Reading a minibinder's interface with a Rikenellaceae acetyltransferase

The surface this binder covers runs across helices, strands and loops of the target, mixing hydrophobic patches with charged side chains and exposed backbone. The target is a Rikenellaceae protein, or possibly one domain of it, from the group of acetyltransferases that includes N-acetylases of ribosomal proteins.

The target sequence is: METIPLFGPYALRRLRTEDAPDIFASIDTQRRYLGRWLPFVADTHRIEQTRQVVAGMLADTANPVFTLRSGNAFAGLIGFKSADAARRSVEIGYWLREEQQGKGIMAAAVRTLCDLAFGEMGMRRVEIRCGTGNLPSNRIPQRLGFLRSHVELQGEQLSDGEWIDLNVYVLER

The starting binder, a helical design of 66 residues, is: MKPKDMKEAFAIVRRLHFEYFRERSGRGSETSKLVLEEFGKYVREEYGEELYQYFLRYFHVKRILR

Here is the predicted structure of the unmutated complex.
């Protein structure tokens, strides 16, 4: 499952060690945009930090991660986290480059990962956590029919020190 | 316990993470503050500094995707 077509020029491609430069370049060139809701951005100053994150993701084989592609161009990141075999539950996390917003890419990608989770991964439950104020991110699970299970109060601390609440969306089969 | 590599360490941390919260909260709360303070302390005290350092790495990797 190396490359999964979505629509038009868009596809998912399994994360590789060689993707670290694309990921770092996106963080480094879009800090204001990505850093609005993603606290890791402020802590990422050197490509070696990104290489270490990529190595960690690759080592966590229960939680595959994919790059989003527009043709050959890196468009964003999506993957599984916190896979729990006993509960058959997994979380999906994602982000897009700014210019790739509003094109339906992430909804298609999340749908594809849900199919993987419920299919070959044998999961019965998929979760997505979004900052309550991050409207674009919240639209993805809403559009895909997830139910908002609850709010995790003070679920994440942003780079400016602000604690934000997270909507927890759940899809079950 | 001394994991032989990062893959094994992450598998151990992930298993302990789910077992810890299943037993103690019943609701599965996984807020960053709760995970770092309660579960991190548990890992450090019960399994030692080496696994605790792997937990910190695992937690950091987990936060990169939101």
């Amino acid at each position: 499952m190396e490359t999964i077509p979505l629509f038009g020029p868009y596809a998912l491609r399994r994360l590789r060690t060689e993707d670290a430069p694309d990921i770092f370049a996106s963080i480094d060139t879009q800090r204001r945009y990505l850093g609005r809701w993603l606290p890791f951005v402020a802590d990422t100053h050197r490509i070696e930090q990104t290489r270490q994150v990529v190595a960690g993701m690759l080592a966590d084989t229960a939680n595959p991660v994919f790059t989003l592609r527009s043709g050959n161009a890196f468009a964003g990141l999506i993957g599984f986290k916190s896979a729990d075999a006993a509960r058959r539950s997994v979380e999906i996390g994602y982000w897009l480059r700014e210019e790739q917003q509003g094109k339906g890419i992430m909804a298609a990608a999340v749908r594809t990962l849900c199919d993987l989770a419920f299919g070959e991964m044998g999961m019965r439950r998929v979760e997505i956590r979004c900052g309550t104020g991050n409207l674009p991110s919240n639209r993805i699970p809403q559009r895909l029919g997830f139910l908002r299970s609850h709010v995790e109060l003070q679920g994440e601390q942003l780079s400016d020190g602000e604690w934000i609440d997270l909507n927890v969306y759940v899809l079950e089969r | 316990m001394k994991p032989k590599d990062m893959k094994e360490a992450f598998a151990i941390v992930r298993r302990l993470h789910f077992e810890y919260f299943r037993e103690r909260s019943g609701r599965g709360s996984e807020t960053s503050k709760l995970v770092l303070e309660e579960f991190g302390k548990y890992v450090r005290e019960e399994y030692g500094e080496e696994l605790y350092q792997y937990f910190l790495r695992y937690f950091h990797v987990k936060r990169i995707l939101r």

All structures and binding outcomes here are computed, not measured, and reflect how a model judges each mutant's interface. Each mutant is built on the best design so far, called the current lead, and compared with it.

1. Binder I64, in the third helix, rests against target F40, V53 and M57. What is the binding outcome of I64W? Greatly improved binding is predicted. The tryptophan keeps target F40 and V53, reaches I27, T44 and T50, and makes a backbone hydrogen bond to W95. Its large ring probably fills a mostly hydrophobic pocket that isoleucine only partly occupies. This mutant becomes the current lead.

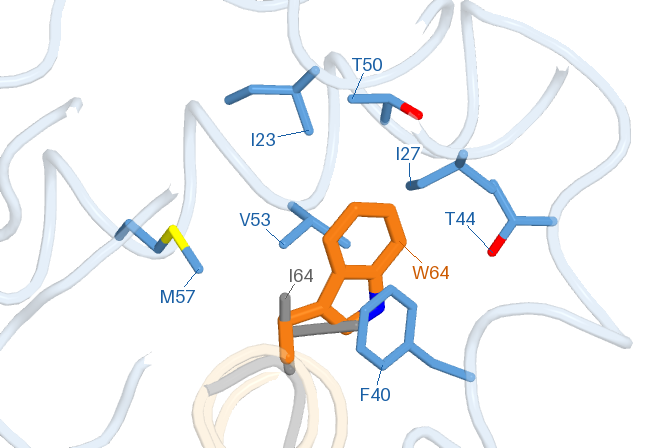
Around I64W, the old side chain is gray, the new one orange, and target residues including I27, F40, T44, T50 and V53 are blue. In every panel, a dashed line is a polar contact in that particular model; the text follows the consensus of the predictions, so the two can differ.

2. Binder G28, in the loop after the first helix, only grazes target E152. How does G28V alter binding? It sharply erodes predicted binding, and the binder can no longer be placed reliably. Valine may disturb the loop as it stands in this lead, but so faint a contact does not explain the loss. The change is dropped.

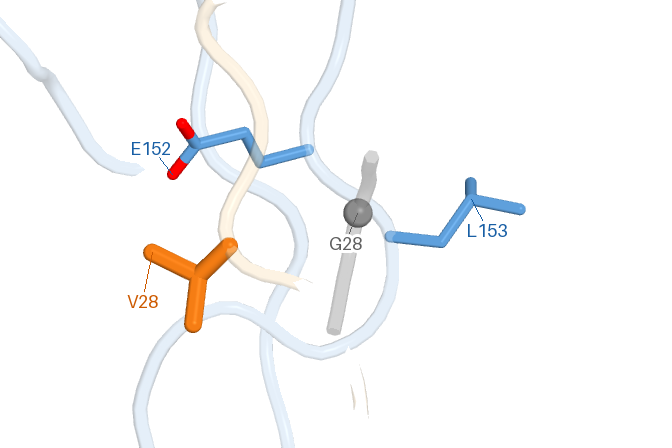
G28V is laid onto the earlier design's pose, beside target E152 and L153.

3. Binder V61, in the third helix, lies against target V53, G56 and M57, while binder G28 skims target E152. Are G28Y and V61M together positive, negative or null for affinity? Strongly negative, the prediction suggests. No dependable bound arrangement emerges, and this mutant alone cannot tell us which change is responsible. Neither is kept.

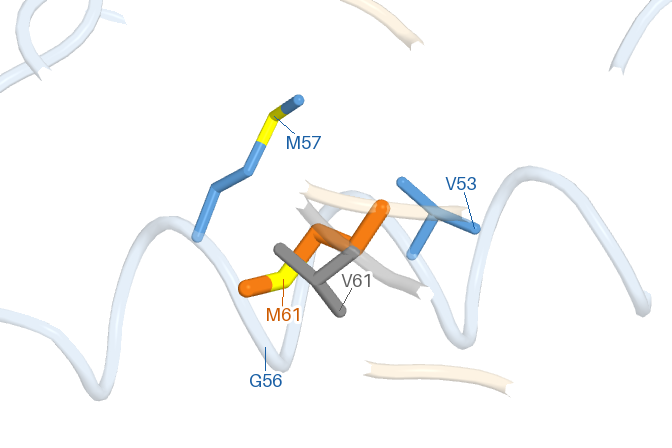
V61M is shown with target V53, G56 and M57.

4. Binder K7, in the first helix, touches target T61. Binder K62, in the third, forms a salt bridge with target D60 and a backbone hydrogen bond to K81. What should we expect from K7T with K62D? They are expected to diminish binding greatly. The threonine meets target A59, and the aspartate keeps the backbone bond but pairs with target K81 in place of D60. Binder M6 and F18 also lose contacts. The new salt bridge may be a poor substitute, though K7T could share the blame. The lead stands.

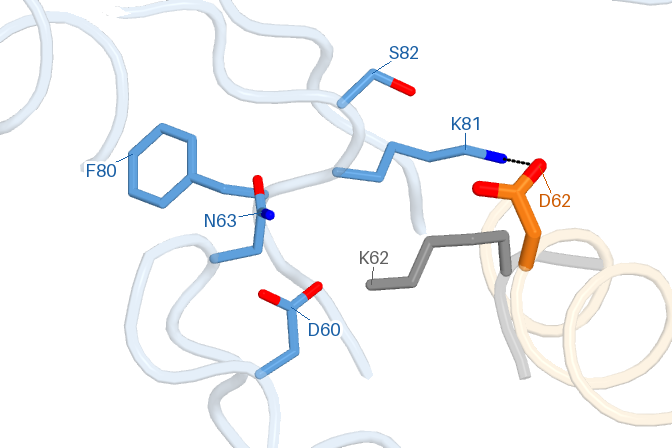
K62D appears among target D60, N63, F80, K81 and S82.

5. Binder R63, in the third helix, brushes target P39, F40, E156 and Q157. How would you characterise binding after R63N? Essentially unchanged, by prediction. The asparagine just reaches target F40, and binder R14 gains contact with target A62. The arginine's light contacts apparently contribute little. The change is not adopted.

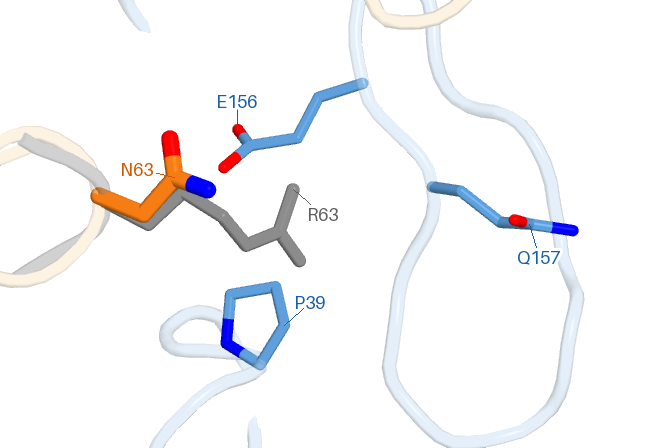
R63N is drawn with target P39, E156 and Q157.

6. Binder V61 sits against target V53, G56 and M57. What does V61M alone do? It leaves modelled binding about as it is, and the lead keeps valine. Methionine retains target G56 and M57 and trades V53 for D60, so a flexible hydrophobic chain seems to fit too. This points to G28Y, alone or in combination, as the trouble in mutant 3.

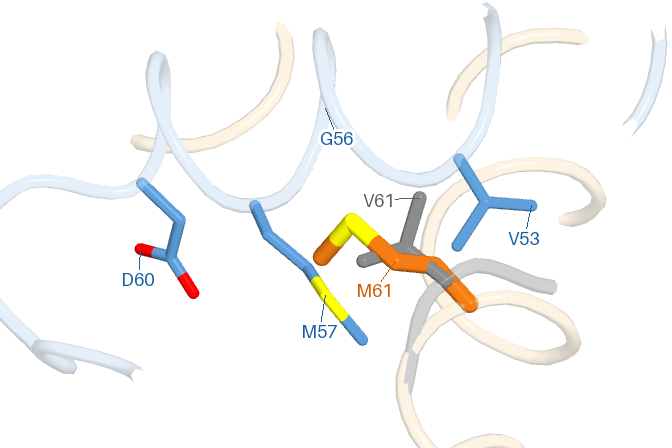
V61M is shown beside target V53, G56, M57 and D60.

7. Binder F10, in the first helix, covers target G56, A59 and D60. Would you rate F10H positive, negative or null? Most likely negative, with a large predicted loss. Histidine touches only target G56, and binder M6 and R57 lose contacts along the same target helix. A broad nonpolar ring probably suits the shallow glycine and alanine surface better than a smaller, polar one. F10 stays.

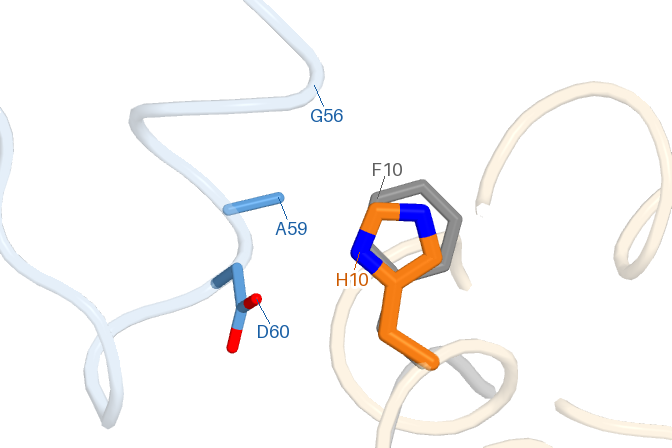
F10H is seen with target G56, A59 and D60.

8. Further along the first helix from F10 and its target patch at G56, A59 and D60, binder F18 lies on target S82, A83 and D84. What is the expected effect of F10I with F18V? The pair is expected to diminish binding severely. Isoleucine loses target G56, and valine touches only D84. Both smaller side chains cover less surface, which may outweigh the contacts gained by binder R14, R22 and S32. Their effects cannot be separated, and both are discarded.

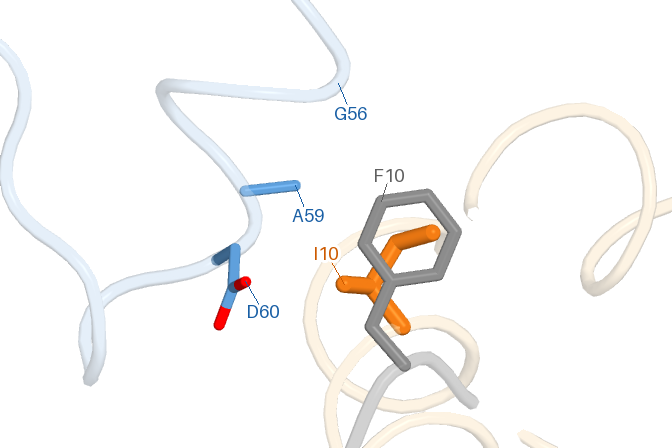
F10I is drawn beside target G56, A59 and D60.

9. Binder H60, in the third helix, makes glancing contact with target V53. What outcome follows from H60T? Predicted binding is about unchanged. Threonine touches V53 just as lightly, and binder R57 loses its hydrogen bond to the backbone of target Q52. Neither the histidine nor that bond appears to matter much. The current lead remains.

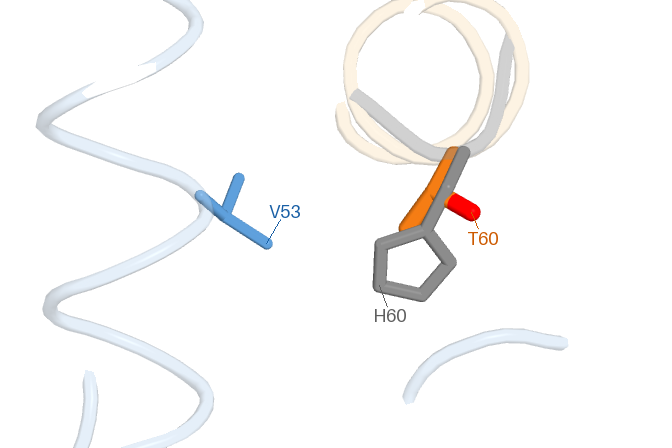
H60T is shown with target V53.

10. At the binder's tail, L65 nestles among target M57, V65, L77, I78, G79 and G93. Binder R66 forms salt bridges with target E91 and E156, touches R129 and bonds backbone to backbone with Y94. How do L65V and R66K together affect binding? They erode it badly in the prediction, leaving no trustworthy complex. Valine may be too short for the pocket, and lysine may fail to span both glutamates, but neither change is tested alone. Both are dropped.

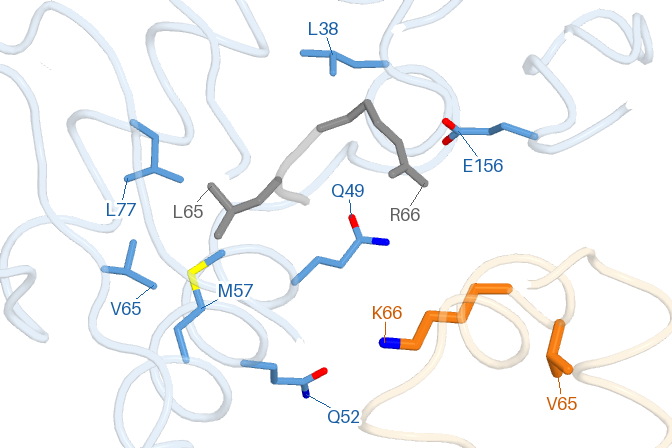
L65V and R66K are laid onto the earlier design's pose, with target residues including M57, V65, L77 and E156.

11. In the third helix, binder R57 hydrogen-bonds to the backbone of target Q52, and binder V61 meets target V53, G56 and M57. Is R57T with V61F positive, negative or null? Most likely negative for computed affinity. Threonine makes no lasting contact, and phenylalanine loses target M57. Binder M6 and F18 shed contacts while R14, E30 and T31 gain some. The rigid ring may shift the binder, although R57T could also contribute. Neither is kept.

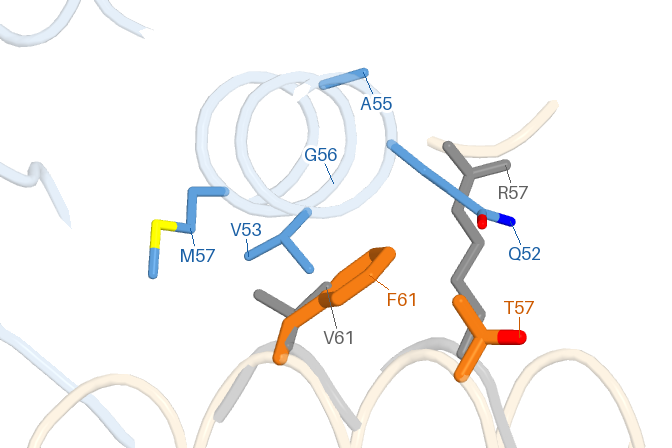
V61F and R57T appear with target Q52, V53, A55, G56 and M57.

12. Binder R63 has only faint contacts with target P39, F40, E156 and Q157. What would you expect of R63P? It is expected to diminish binding greatly, and the model finds no convincing placement. Since asparagine is tolerated here, the likely cause is the backbone: proline lacks an amide hydrogen and may distort the helix just before binder W64, L65 and R66. The lead keeps arginine.

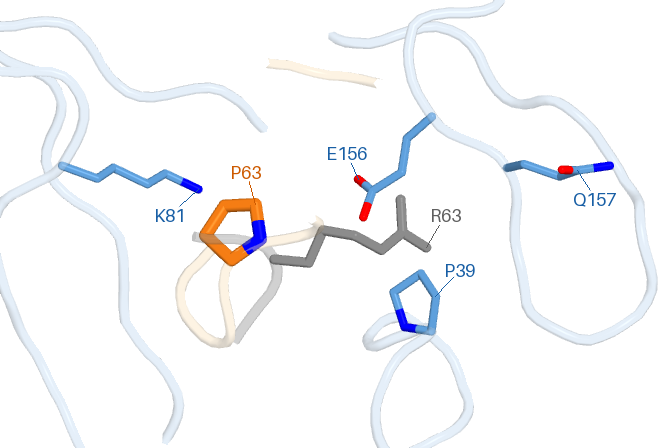
R63P is shown with target P39, K81, E156 and Q157.

13. Binder F18 leans on the target loop of S82, A83 and D84. What is the binding outcome of F18N? Much improved binding is predicted. Asparagine stays against target D84 and hydrogen-bonds to the backbone of A83. Elsewhere, binder R14 meets target A62, and the bond from binder R57 to target Q52 is lost. This polar loop probably favors a hydrogen-bonding partner over a hydrophobic cover. F18N joins I64W in the current lead.

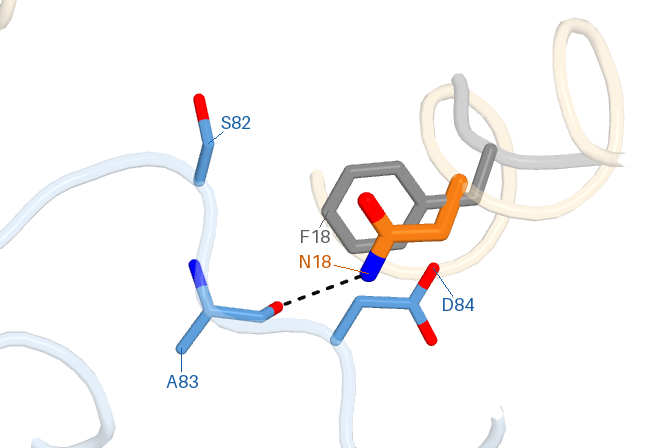
F18N is drawn with target S82, A83 and D84.

14. Binder N18 now bonds to the backbone of target A83 and touches D84. How does N18K alter binding? It erodes predicted binding steeply. Lysine still touches target D84 but forms no salt bridge, and the A83 bond disappears, as does binder R14's contact with target A62. The short amide's geometry seems to count for more than an opposite charge. N18 stays.

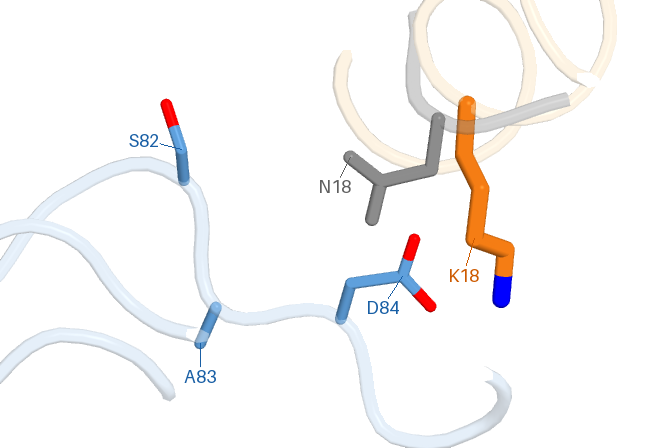
N18K is seen beside target S82, A83 and D84.

15. Binder E30, in the loop after the first helix, hydrogen-bonds to both the side chain and backbone of target S82. Is E30P positive, negative or null for affinity? Null, most likely, according to the model. Proline has no persistent target contact. The lost bonds may be worth little in competition with water, though the contacts alone do not explain the tolerance. The change is not carried forward.

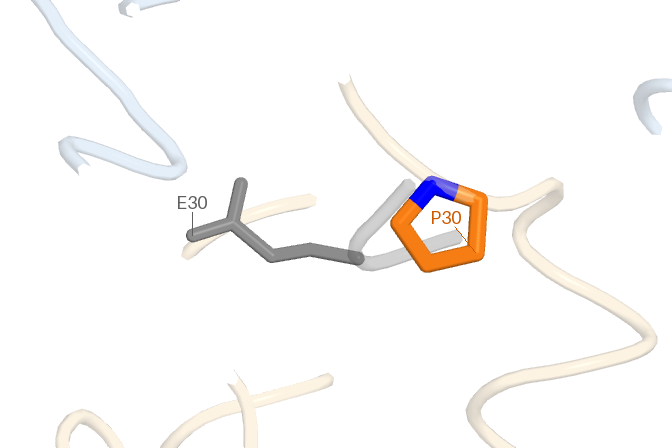
E30P is shown with the old binder laid onto the new pose and no target residue close enough to draw.

16. Binder F21, in the first helix, grazes target R87, while binder R63 skims target P39, F40, E156 and Q157. What effect should F21L with R63I have? They are expected to diminish binding. Leucine loses steady contact, and isoleucine settles against target F40. The smaller leucine might loosen the binder's fold, or the branched isoleucine might strain its helix, but the cause is unresolved. The lead stands.

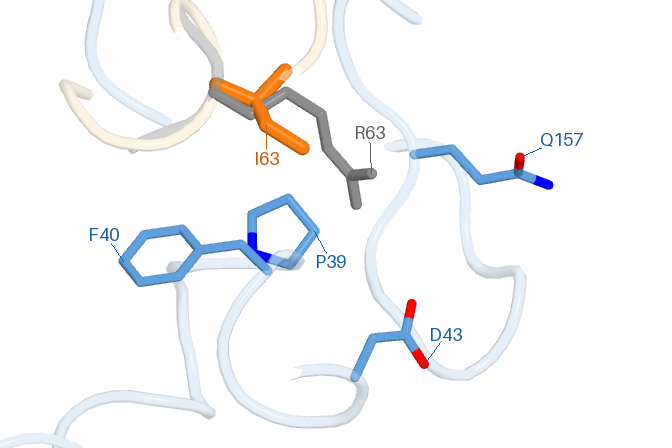
R63I appears with target P39, F40, D43 and Q157.

17. Binder S32, in the loop before the second helix, lies against target G155 and bonds with it backbone to backbone. How would you characterise S32D? Binding is predicted to be roughly unchanged. The backbone bond survives, while aspartate comes near the like-charged target E156. Any repulsion may be offset as binder T31 meets target E152 and binder R66 bonds to target Y94. The lead keeps serine.

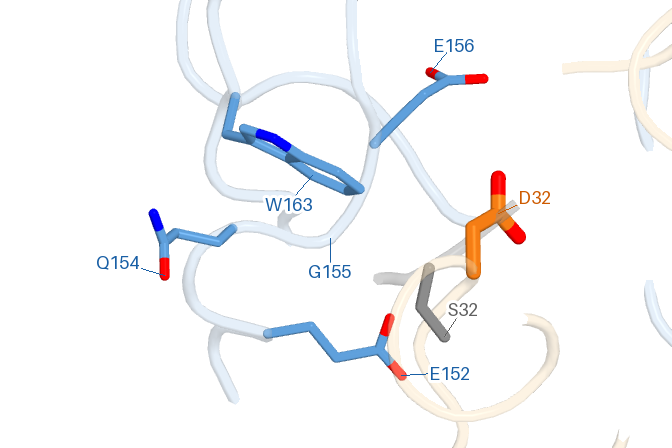
S32D is drawn with target E152, Q154, G155, E156 and W163.

18. In the same loop, binder G26 has no stable target contact, and binder G28 just reaches target E152. What do G26K and G28V together do to binding? They boost it, in the prediction, and both are kept. The lysine makes a backbone hydrogen bond to target R87, while the valine only brushes R129 and E152. Between them, binder R27 now hydrogen-bonds to target S89 and lies against R87 despite their like charges. Replacing both glycines may favor a loop shape that fits the target. G28V fares very poorly in mutant 2, which lacks both G26K and F18N, so its effect seems to depend on context, and neither change here can take sole credit.

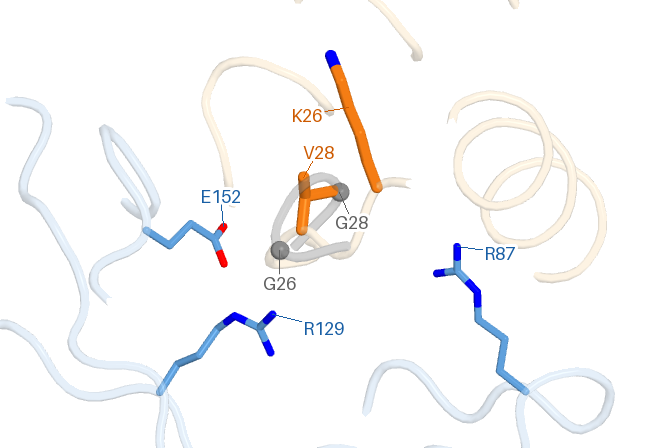
G26K and G28V are shown with target R87, R129 and E152, with the old binder laid onto the new pose.

The best design is mutant 18, which carries F18N, G26K, G28V and I64W. It has a confidently modelled interface and is predicted to bind far better than the start.

Its sequence is: MKPKDMKEAFAIVRRLHNEYFRERSKRVSETSKLVLEEFGKYVREEYGEELYQYFLRYFHVKRWLR

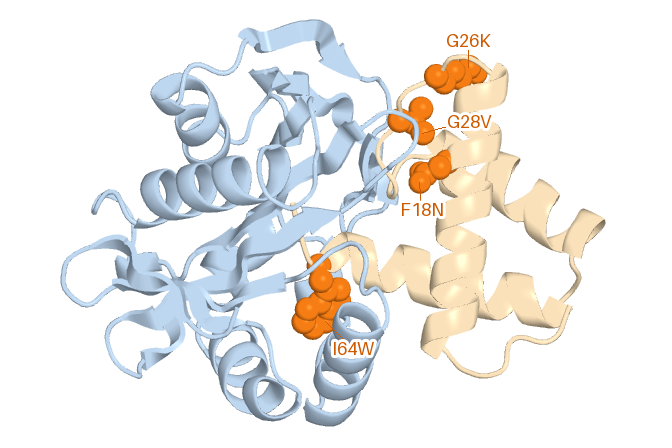
The whole final complex has the target in pale blue, the binder in pale orange, and the side chains that differ from the start as orange spheres.

What, then, does this target want? The predictions favor a hydrophobic anchor at the binder's C-terminal end, with tryptophan at 64 in the pocket around target I27, F40 and V53. Beside it, they favor keeping leucine at 65 against the target's strands and arginine at 66 between target E91 and E156, though those two are tested only together. In the first helix, they favor phenylalanine at 10 over target G56 and A59, and asparagine at 18 to bond with the backbone of target A83. In the loop, they favor K26 with V28 in a binder that already has N18.

Binder positions 30, 32, 60, 61 and 63 each tolerate a substitution without predicted gain. The predictions argue against proline at 63, histidine at 10, lysine at 18, and a bulky residue at 28 without the accompanying changes. Less certainly, because the evidence comes from paired changes, they also disfavor a negative charge at 62 and an aromatic ring at 61.